Nanobody substitutions against a spider small RNA 2'-O-methyltransferase

Target, small RNA 2'-O-methyltransferase from Araneidae: MSENKKEEVLERSGPVFNPPVYIQRYTTVRDILFKLPGVVKVVDFGCAEGNFIKYLKKLPFATEISCIDLHEPSLEKAVHVSRPNAWDFVFKRHQPLKIKIFKGSALENDFRLQGYDAVTCIELCNGVLDRFPDYTVKIQGVGDPPPESSHLGSLSQLAVFMLKASSTRHPYTINSNAPAETYVLIDEHIYPGRSQADSEQVT

Starting nanobody, numbered sequentially along the chain: DVQLQASGGGSVQAGGSLRLSCVASQNIGDYFEVGWYRQVPGSQRERVALIWGAYIDYAGSVEGRFTISRDNAKNSIYLQMNNLKPEDSAVYYCRALWDDDYWGQGTQVTVSS

Co-folded model of the target and the binder:
Amino acid sequence: MSENKKEEVLERSGPVFNPPVYIQRYTTVRDILFKLPGVVKVVDFGCAEGNFIKYLKKLPFATEISCIDLHEPSLEKAVHVSRPNAWDFVFKRHQPLKIKIFKGSALENDFRLQGYDAVTCIELCNGVLDRFPDYTVKIQGVGDPPPESSHLGSLSQLAVFMLKASSTRHPYTINSNAPAETYVLIDEHIYPGRSQADSEQVT
Amino acid sequence: DVQLQASGGGSVQAGGSLRLSCVASQNIGDYFEVGWYRQVPGSQRERVALIWGAYIDYAGSVEGRFTISRDNAKNSIYLQMNNLKPEDSAVYYCRALWDDDYWGQGTQVTVSS
């Protein structure tokens, strides 16, 4: 058996995570974002199939969420996941929310992605940390093994970039000579907000 | 395949209290958004309270009078309803939401003047 096959077998036979790692990743980011007062605009780089949208859309003050990935097949699913469902029209938010799906790279600029209060990167990758000089970053290990396997440590890292209080709402300080439009807008959806009359009528 | 069983409804005079309980058939972890909703015949169902992680939210009409809580060890969600008003009369439903959306069958609350 090759060394590569032995390593794969060992990794696949490792500890069982409860909850699963992807749930741990999303709940960790949820808890970080919900502690941030007044988060209005959020960008999720590496959104993949859009499964994190169920968390982001619950941010109470959010009015705009942009989800970015390079992988077109994943983005096709993200478009469907980003649509409001029947319950979103029944249990309306306080303020309307726009969700946009872009094809693009975290390593490139797009002038339409300005003034965001928070940036999420569910799987931290090389070269991303240097792109957000106006942001503080929280990096957290995810995939903590069960107690009986605690010696193994965390499986991966995620990052949340939060705009510094001293900064103006500029998207990037790198290469601002001319506006760039490198991303492709795939789709956008609006989640309805409620009026004061609707809120009082229902009570 | 999660089943929710709501209970604790009944009749009470205005100003009284009731405590609703909802038991899940299997473990519902912290990552589930859980909540209580209510519906009067002929009207749309409305959100009363929810918990998702550390985030808790109430409808304005019940804030200060109702308290939602959960006990993950017992797979249970609770709604303590104090200072009840006739306007609180409805069928109350518990909900657990993750990838799938699970609803209890409801429990009737009736508040008389």

All structures and binding outcomes here were computed predictions, not measurements.

Candidate 1. The starting nanobody served as the first reference, and Y was changed to S at position 55, in CDR2, where the tyrosine lay against target F34 and P60. Predicted affinity fell sharply. No reliable binding pose emerged, probably because serine was too small and polar to cover that hydrophobic patch.

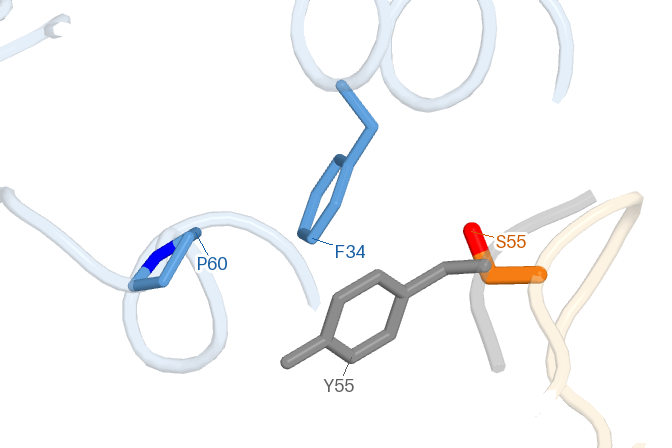
Y to S at position 55 near target F34 and P60, with the old side chain gray, the new one orange and target residues blue. Only one of the repeated predictions is pictured each time, with dashes for its possible hydrogen bonds; the text goes by what most predictions agree on, which may be fewer bonds.

Candidate 2. The same tyrosine was substituted again, Y to K at position 55. This candidate was predicted to bind far more weakly than the reference. Its placement was uncertain, and a flexible, charged chain was presumably a poor partner for target F34 and P60.

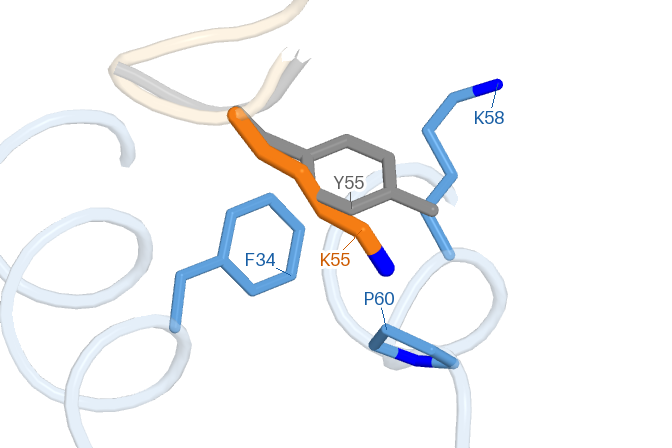
Y to K at position 55, overlaid on the reference pose, with target F34, K58 and P60.

Candidate 3. D to F at position 99, in CDR3, replaced an aspartate that formed a salt bridge with target K54. Computed binding went down steeply. The model could not dock the candidate with confidence, likely because phenylalanine offered the lysine no opposite charge.

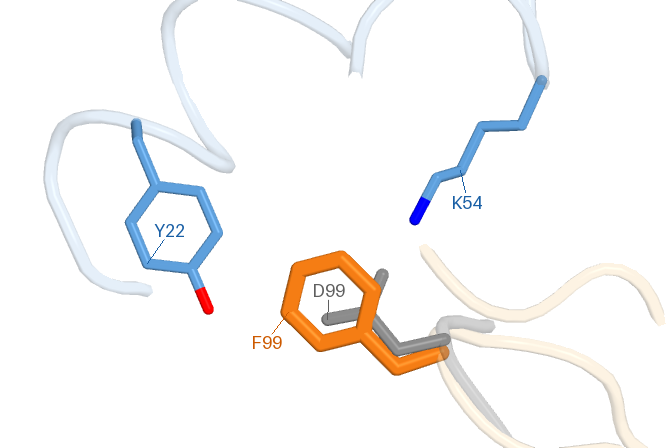
D to F at position 99, overlaid on the reference pose, with target Y22 and K54.

Candidate 4. L to P at position 97 altered a CDR3 residue that only grazed target K58. Predicted affinity decreased greatly, and no dependable pose was found. So slight a contact could hardly explain this; proline, which restricts the backbone and lacks an amide hydrogen, may have distorted the loop.

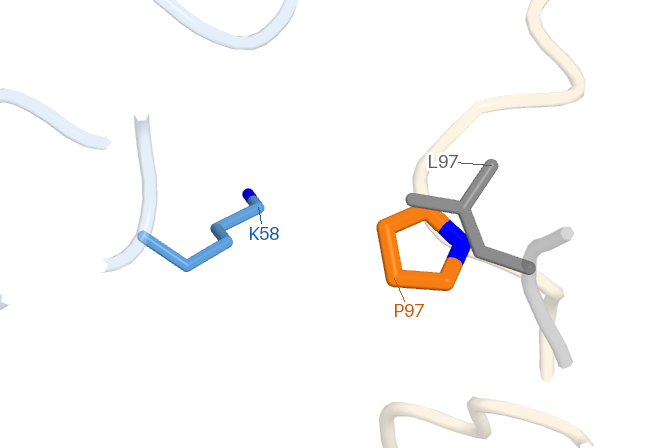
L to P at position 97, with target K58.

Candidate 5. Y to I at position 55 put a branched aliphatic chain where the ring met target F34 and P60. The candidate was inferior to the reference by the score. Isoleucine kept the F34 contact but lost P60, suggesting that hydrophobicity made up for only part of the ring's broad surface.

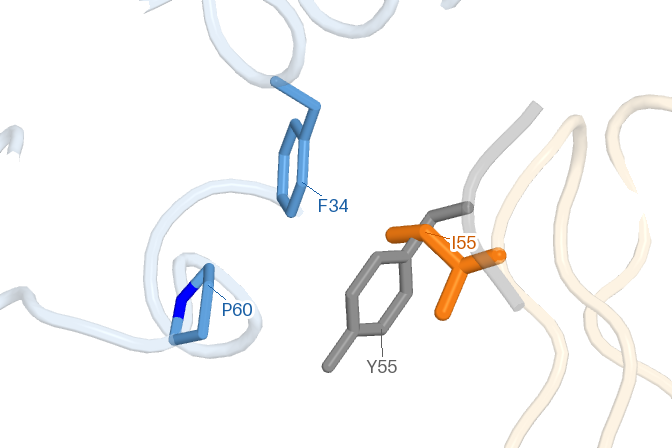
Y to I at position 55, with target F34 and P60.

Candidate 6. R to N at position 95, at the base of CDR3, shortened a side chain that brushed target W87 and F91. Predicted affinity fell a long way. The complex had no convincing pose. The arginine's light contacts did not account for this, though it may have supported neighboring binder residues.

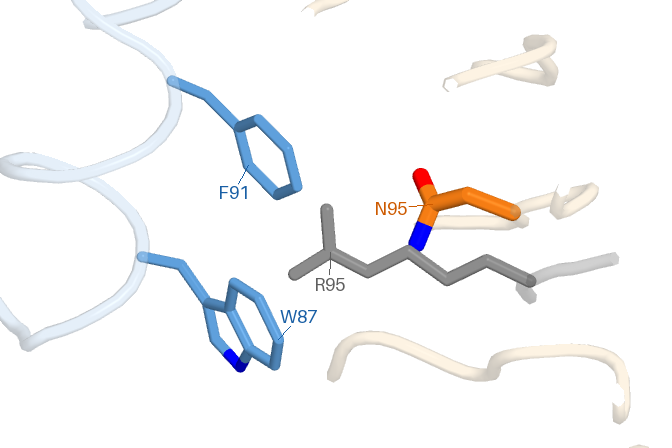
R to N at position 95, with target W87 and F91.

Candidate 7. W to M at position 98, in CDR3, replaced a tryptophan resting on target I23 and Y55. Computed binding went down markedly. No trustworthy pose remained, perhaps because this helical surface favored a flat, rigid ring over a flexible chain.

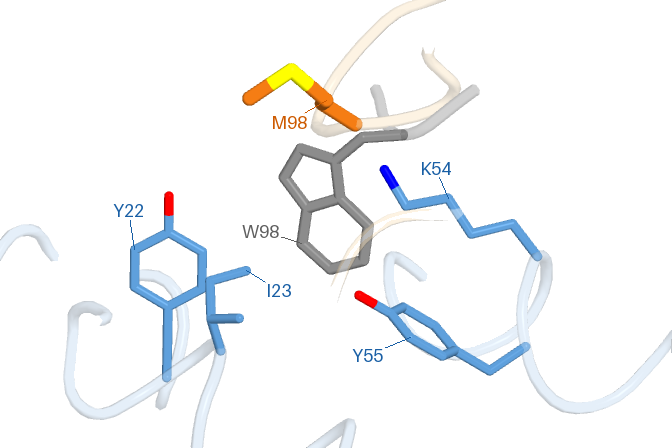
W to M at position 98, with target Y22, I23, K54 and Y55.

Candidate 8. W to Y at position 98 set a different aromatic residue against target I23 and Y55. Predicted affinity rose, and this candidate became the reference. The tyrosine kept both contacts, added packing against target K54 and hydrogen-bonded to target Y55, so a ring with a polar group able to make that bond seemed to suit the site. Elsewhere, binder R47 no longer sat near the like charge of target R194, which may also have helped.

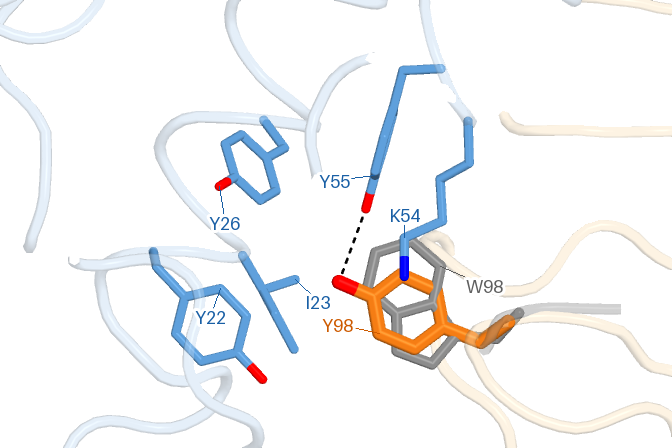
W to Y at position 98, with target Y22, I23, Y26, K54 and Y55.

Candidate 9. E to I at position 33, in CDR1, changed a glutamate that both lay against target K58 and formed a salt bridge with it. The candidate was predicted to bind much more weakly. It could not be placed reliably, which suggested that the charge pair mattered and that a hydrophobic side chain could not stand in for it.

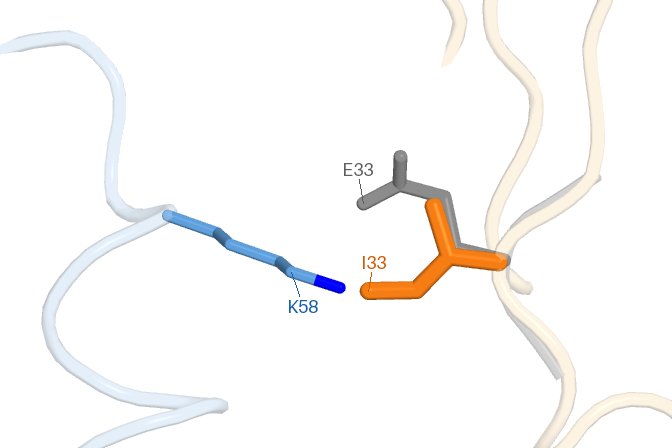
E to I at position 33, overlaid on the reference pose, with target K58.

Candidate 10. Y to R at position 55 brought a long, positive side chain to the tyrosine's site on target F34 and P60. By the score, the result was far inferior. Arginine retained both contacts and hydrogen-bonded to the backbone of target K58, but binder E33 stopped packing against that lysine and binder D101 lost its hydrogen bond to target W87. Keeping the local contacts was apparently not enough, and positive charge near K58 may have been unfavorable.

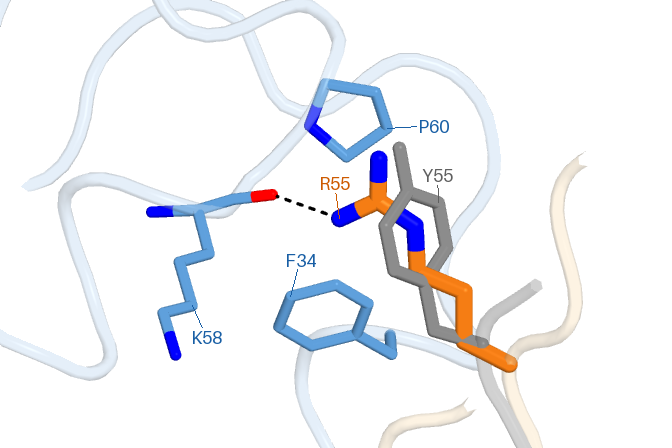
Y to R at position 55, with target F34, K58 and P60.

Candidate 11. R to M at position 95 put a long, uncharged residue in place of the arginine at the edge of target W87 and F91. Predicted affinity decreased sharply. Methionine made no consistent target contact. The salt bridge from binder D30 to target R30 also disappeared, as did binder Y98's packing on target Y55 and binder D101's hydrogen bond to target W87. These scattered losses suggested that the arginine helped organize the binding surface.

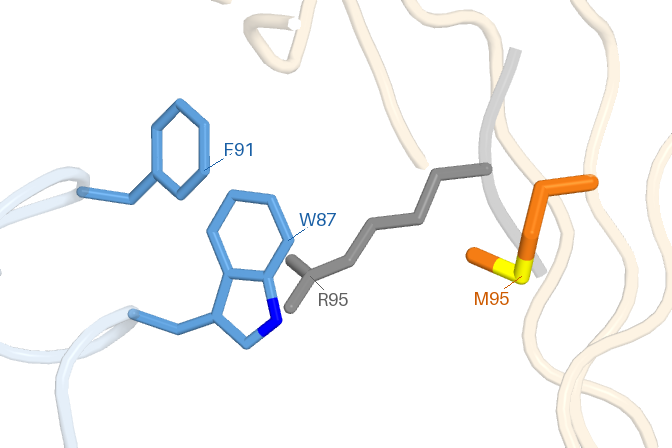
R to M at position 95, with target W87 and F91.

Candidate 12. W to F at position 52, in CDR2, reduced the size of a ring nestled among target R30, F34, Y55 and K58. Computed binding went up, and the substitution joined Y98 in the reference. Phenylalanine touched the same residues, while binder R45 gained packing on target F91 and binder Y31 lost it on target P19. The contacts gave no clear explanation, although the smaller ring may have fitted more comfortably.

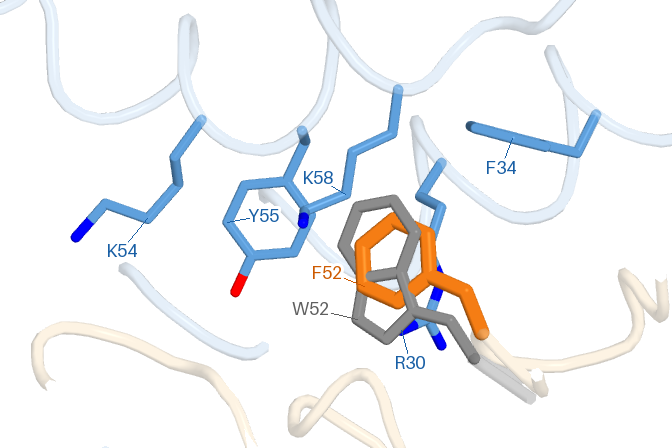
W to F at position 52, with target R30, F34, K54, Y55 and K58.

Candidate 13. D to S at position 30, in CDR1, replaced an aspartate that held target R30 through a salt bridge and a backbone hydrogen bond but also sat near the negative target D31. Predicted affinity fell. Serine made only glancing contact with R30, so the lost attraction probably outweighed any relief from repulsion.

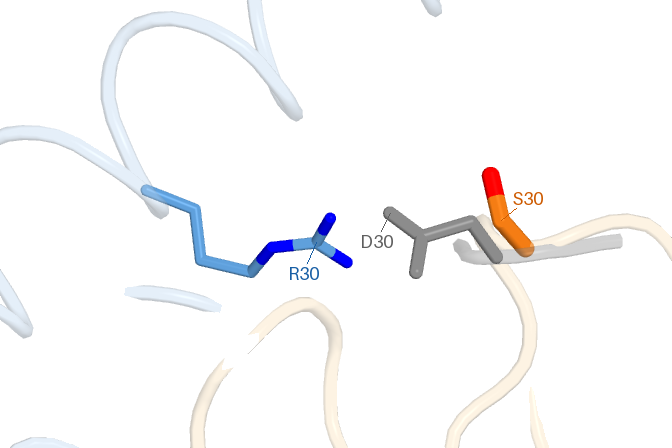
D to S at position 30, with target R30.

Candidate 14. Y to M at position 31, in CDR1, exchanged the ring lying on target I23 for a flexible hydrophobic chain. The candidate proved far inferior by the score. With no reliable pose to inspect, one plausible reading was that the site needed the tyrosine's shape as well as its hydrophobicity.

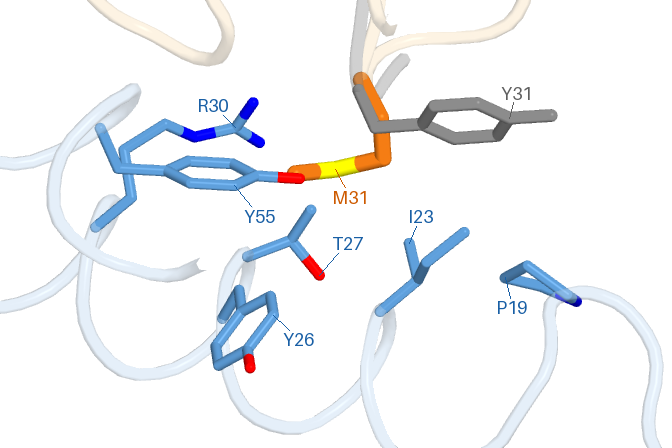
Y to M at position 31, overlaid on the reference pose, with target P19, I23, Y26, T27, R30 and Y55.

Candidate 15. Y to K at position 31 introduced a positive charge where the tyrosine met target I23. Computed binding went down heavily. Again the model settled on no pose with confidence. Lysine, like methionine, lacked the ring, and it may also have been repelled by the nearby target R30.

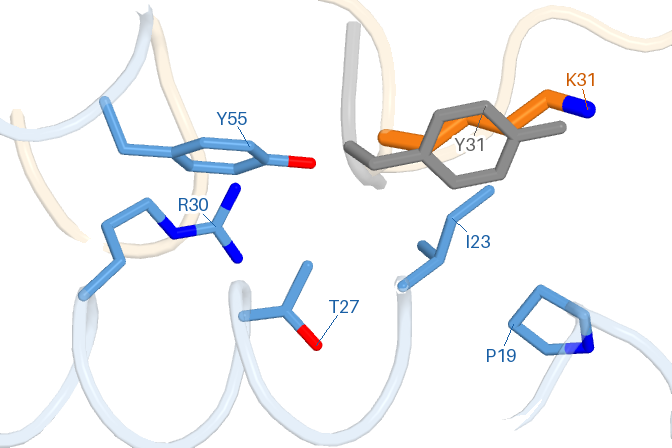
Y to K at position 31, overlaid on the reference pose, with target P19, I23, T27, R30 and Y55.

Candidate 16. L to V at position 97 shortened the leucine that lightly touched target K58. This candidate was predicted to bind more tightly and became the reference, keeping F52 and Y98. Valine was just as marginal to K58, but binder R95 now packed against target F91, and binder D101 traded its hydrogen bond to target W87 for packing. The effect was probably indirect, with valine favoring a loop shape that proline could not support.

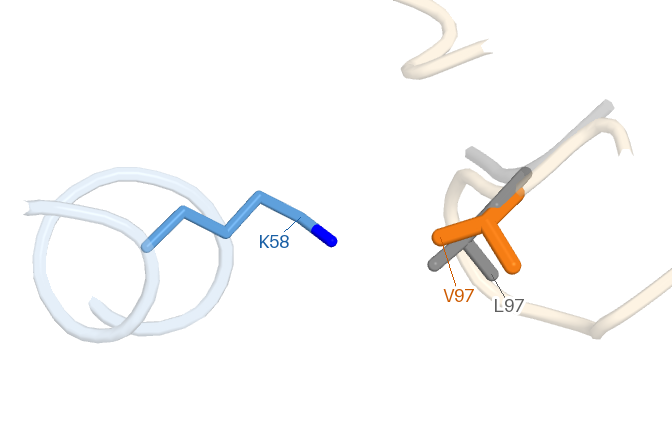
L to V at position 97, with target K58.

Candidate 17. G to M at position 53, in CDR2, added a side chain where glycine just reached target R30 and D31. Predicted affinity fell steeply, and the pose became uncertain. There may have been no room beside the target helix, or the loop may have needed glycine's backbone freedom.

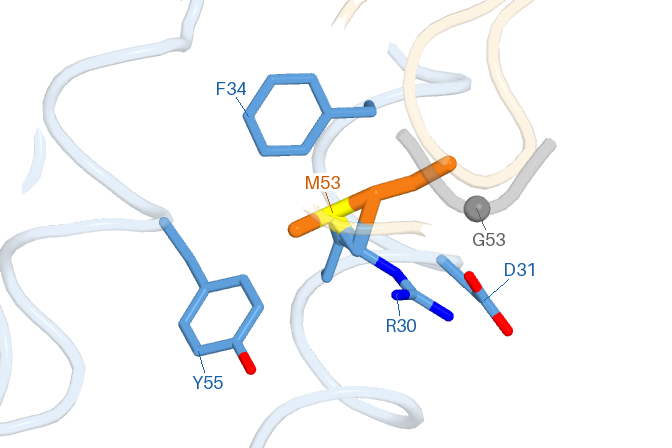
G to M at position 53, with target R30, D31, F34 and Y55.

Candidate 18. D to M at position 101, in CDR3, replaced an aspartate lying against target W87. The candidate was predicted to bind far more weakly. Methionine still packed on W87, but binder R95 lost its packing on target F91 and binder Y98 its hydrogen bond to target Y55. The aspartate had likely helped hold CDR3 in shape.

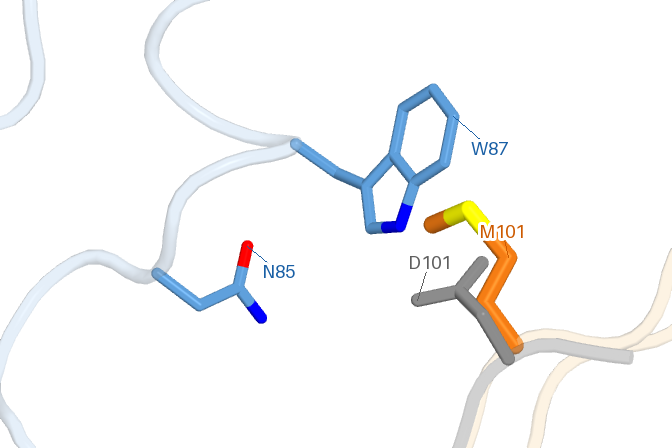
D to M at position 101, with target N85 and W87.

Candidate 16 was the best overall, carrying W to F at position 52, L to V at position 97 and W to Y at position 98. It had a confidently modelled interface and was predicted to bind far more tightly than the starting nanobody.

Final sequence: DVQLQASGGGSVQAGGSLRLSCVASQNIGDYFEVGWYRQVPGSQRERVALIFGAYIDYAGSVEGRFTISRDNAKNSIYLQMNNLKPEDSAVYYCRAVYDDDYWGQGTQVTVSS

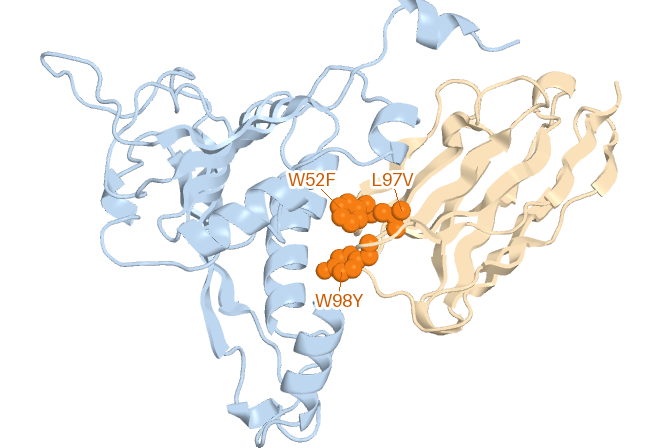
The whole final complex, with the target pale blue, the binder pale orange and side chains that differ from the start as orange spheres.

Against this target, the predictions favored aromatic side chains on the helical surface, paired with acidic residues facing its positive charges. The rings were binder Y31 on target I23, binder F52 among target R30, F34, Y55 and K58, binder Y55 on target F34 and P60, and binder Y98 on target K54 and Y55. Single rings were preferred to tryptophan at positions 52 and 98. Binder D30, E33 and D99 formed salt bridges with target R30, K58 and K54, respectively.

A second patch, target W87 and F91, was covered by binder R95 and D101 together with framework residues Y37, R45 and W103, the last three of which were never varied. The predictions also favored glycine at binder position 53 and valine at 97, probably for fit or loop shape. They argued against non-aromatic residues at binder positions 31, 55 and 98, neutralizing the salt-bridging acids, bulk at 53, proline at 97, and uncharged replacements for R95 or D101.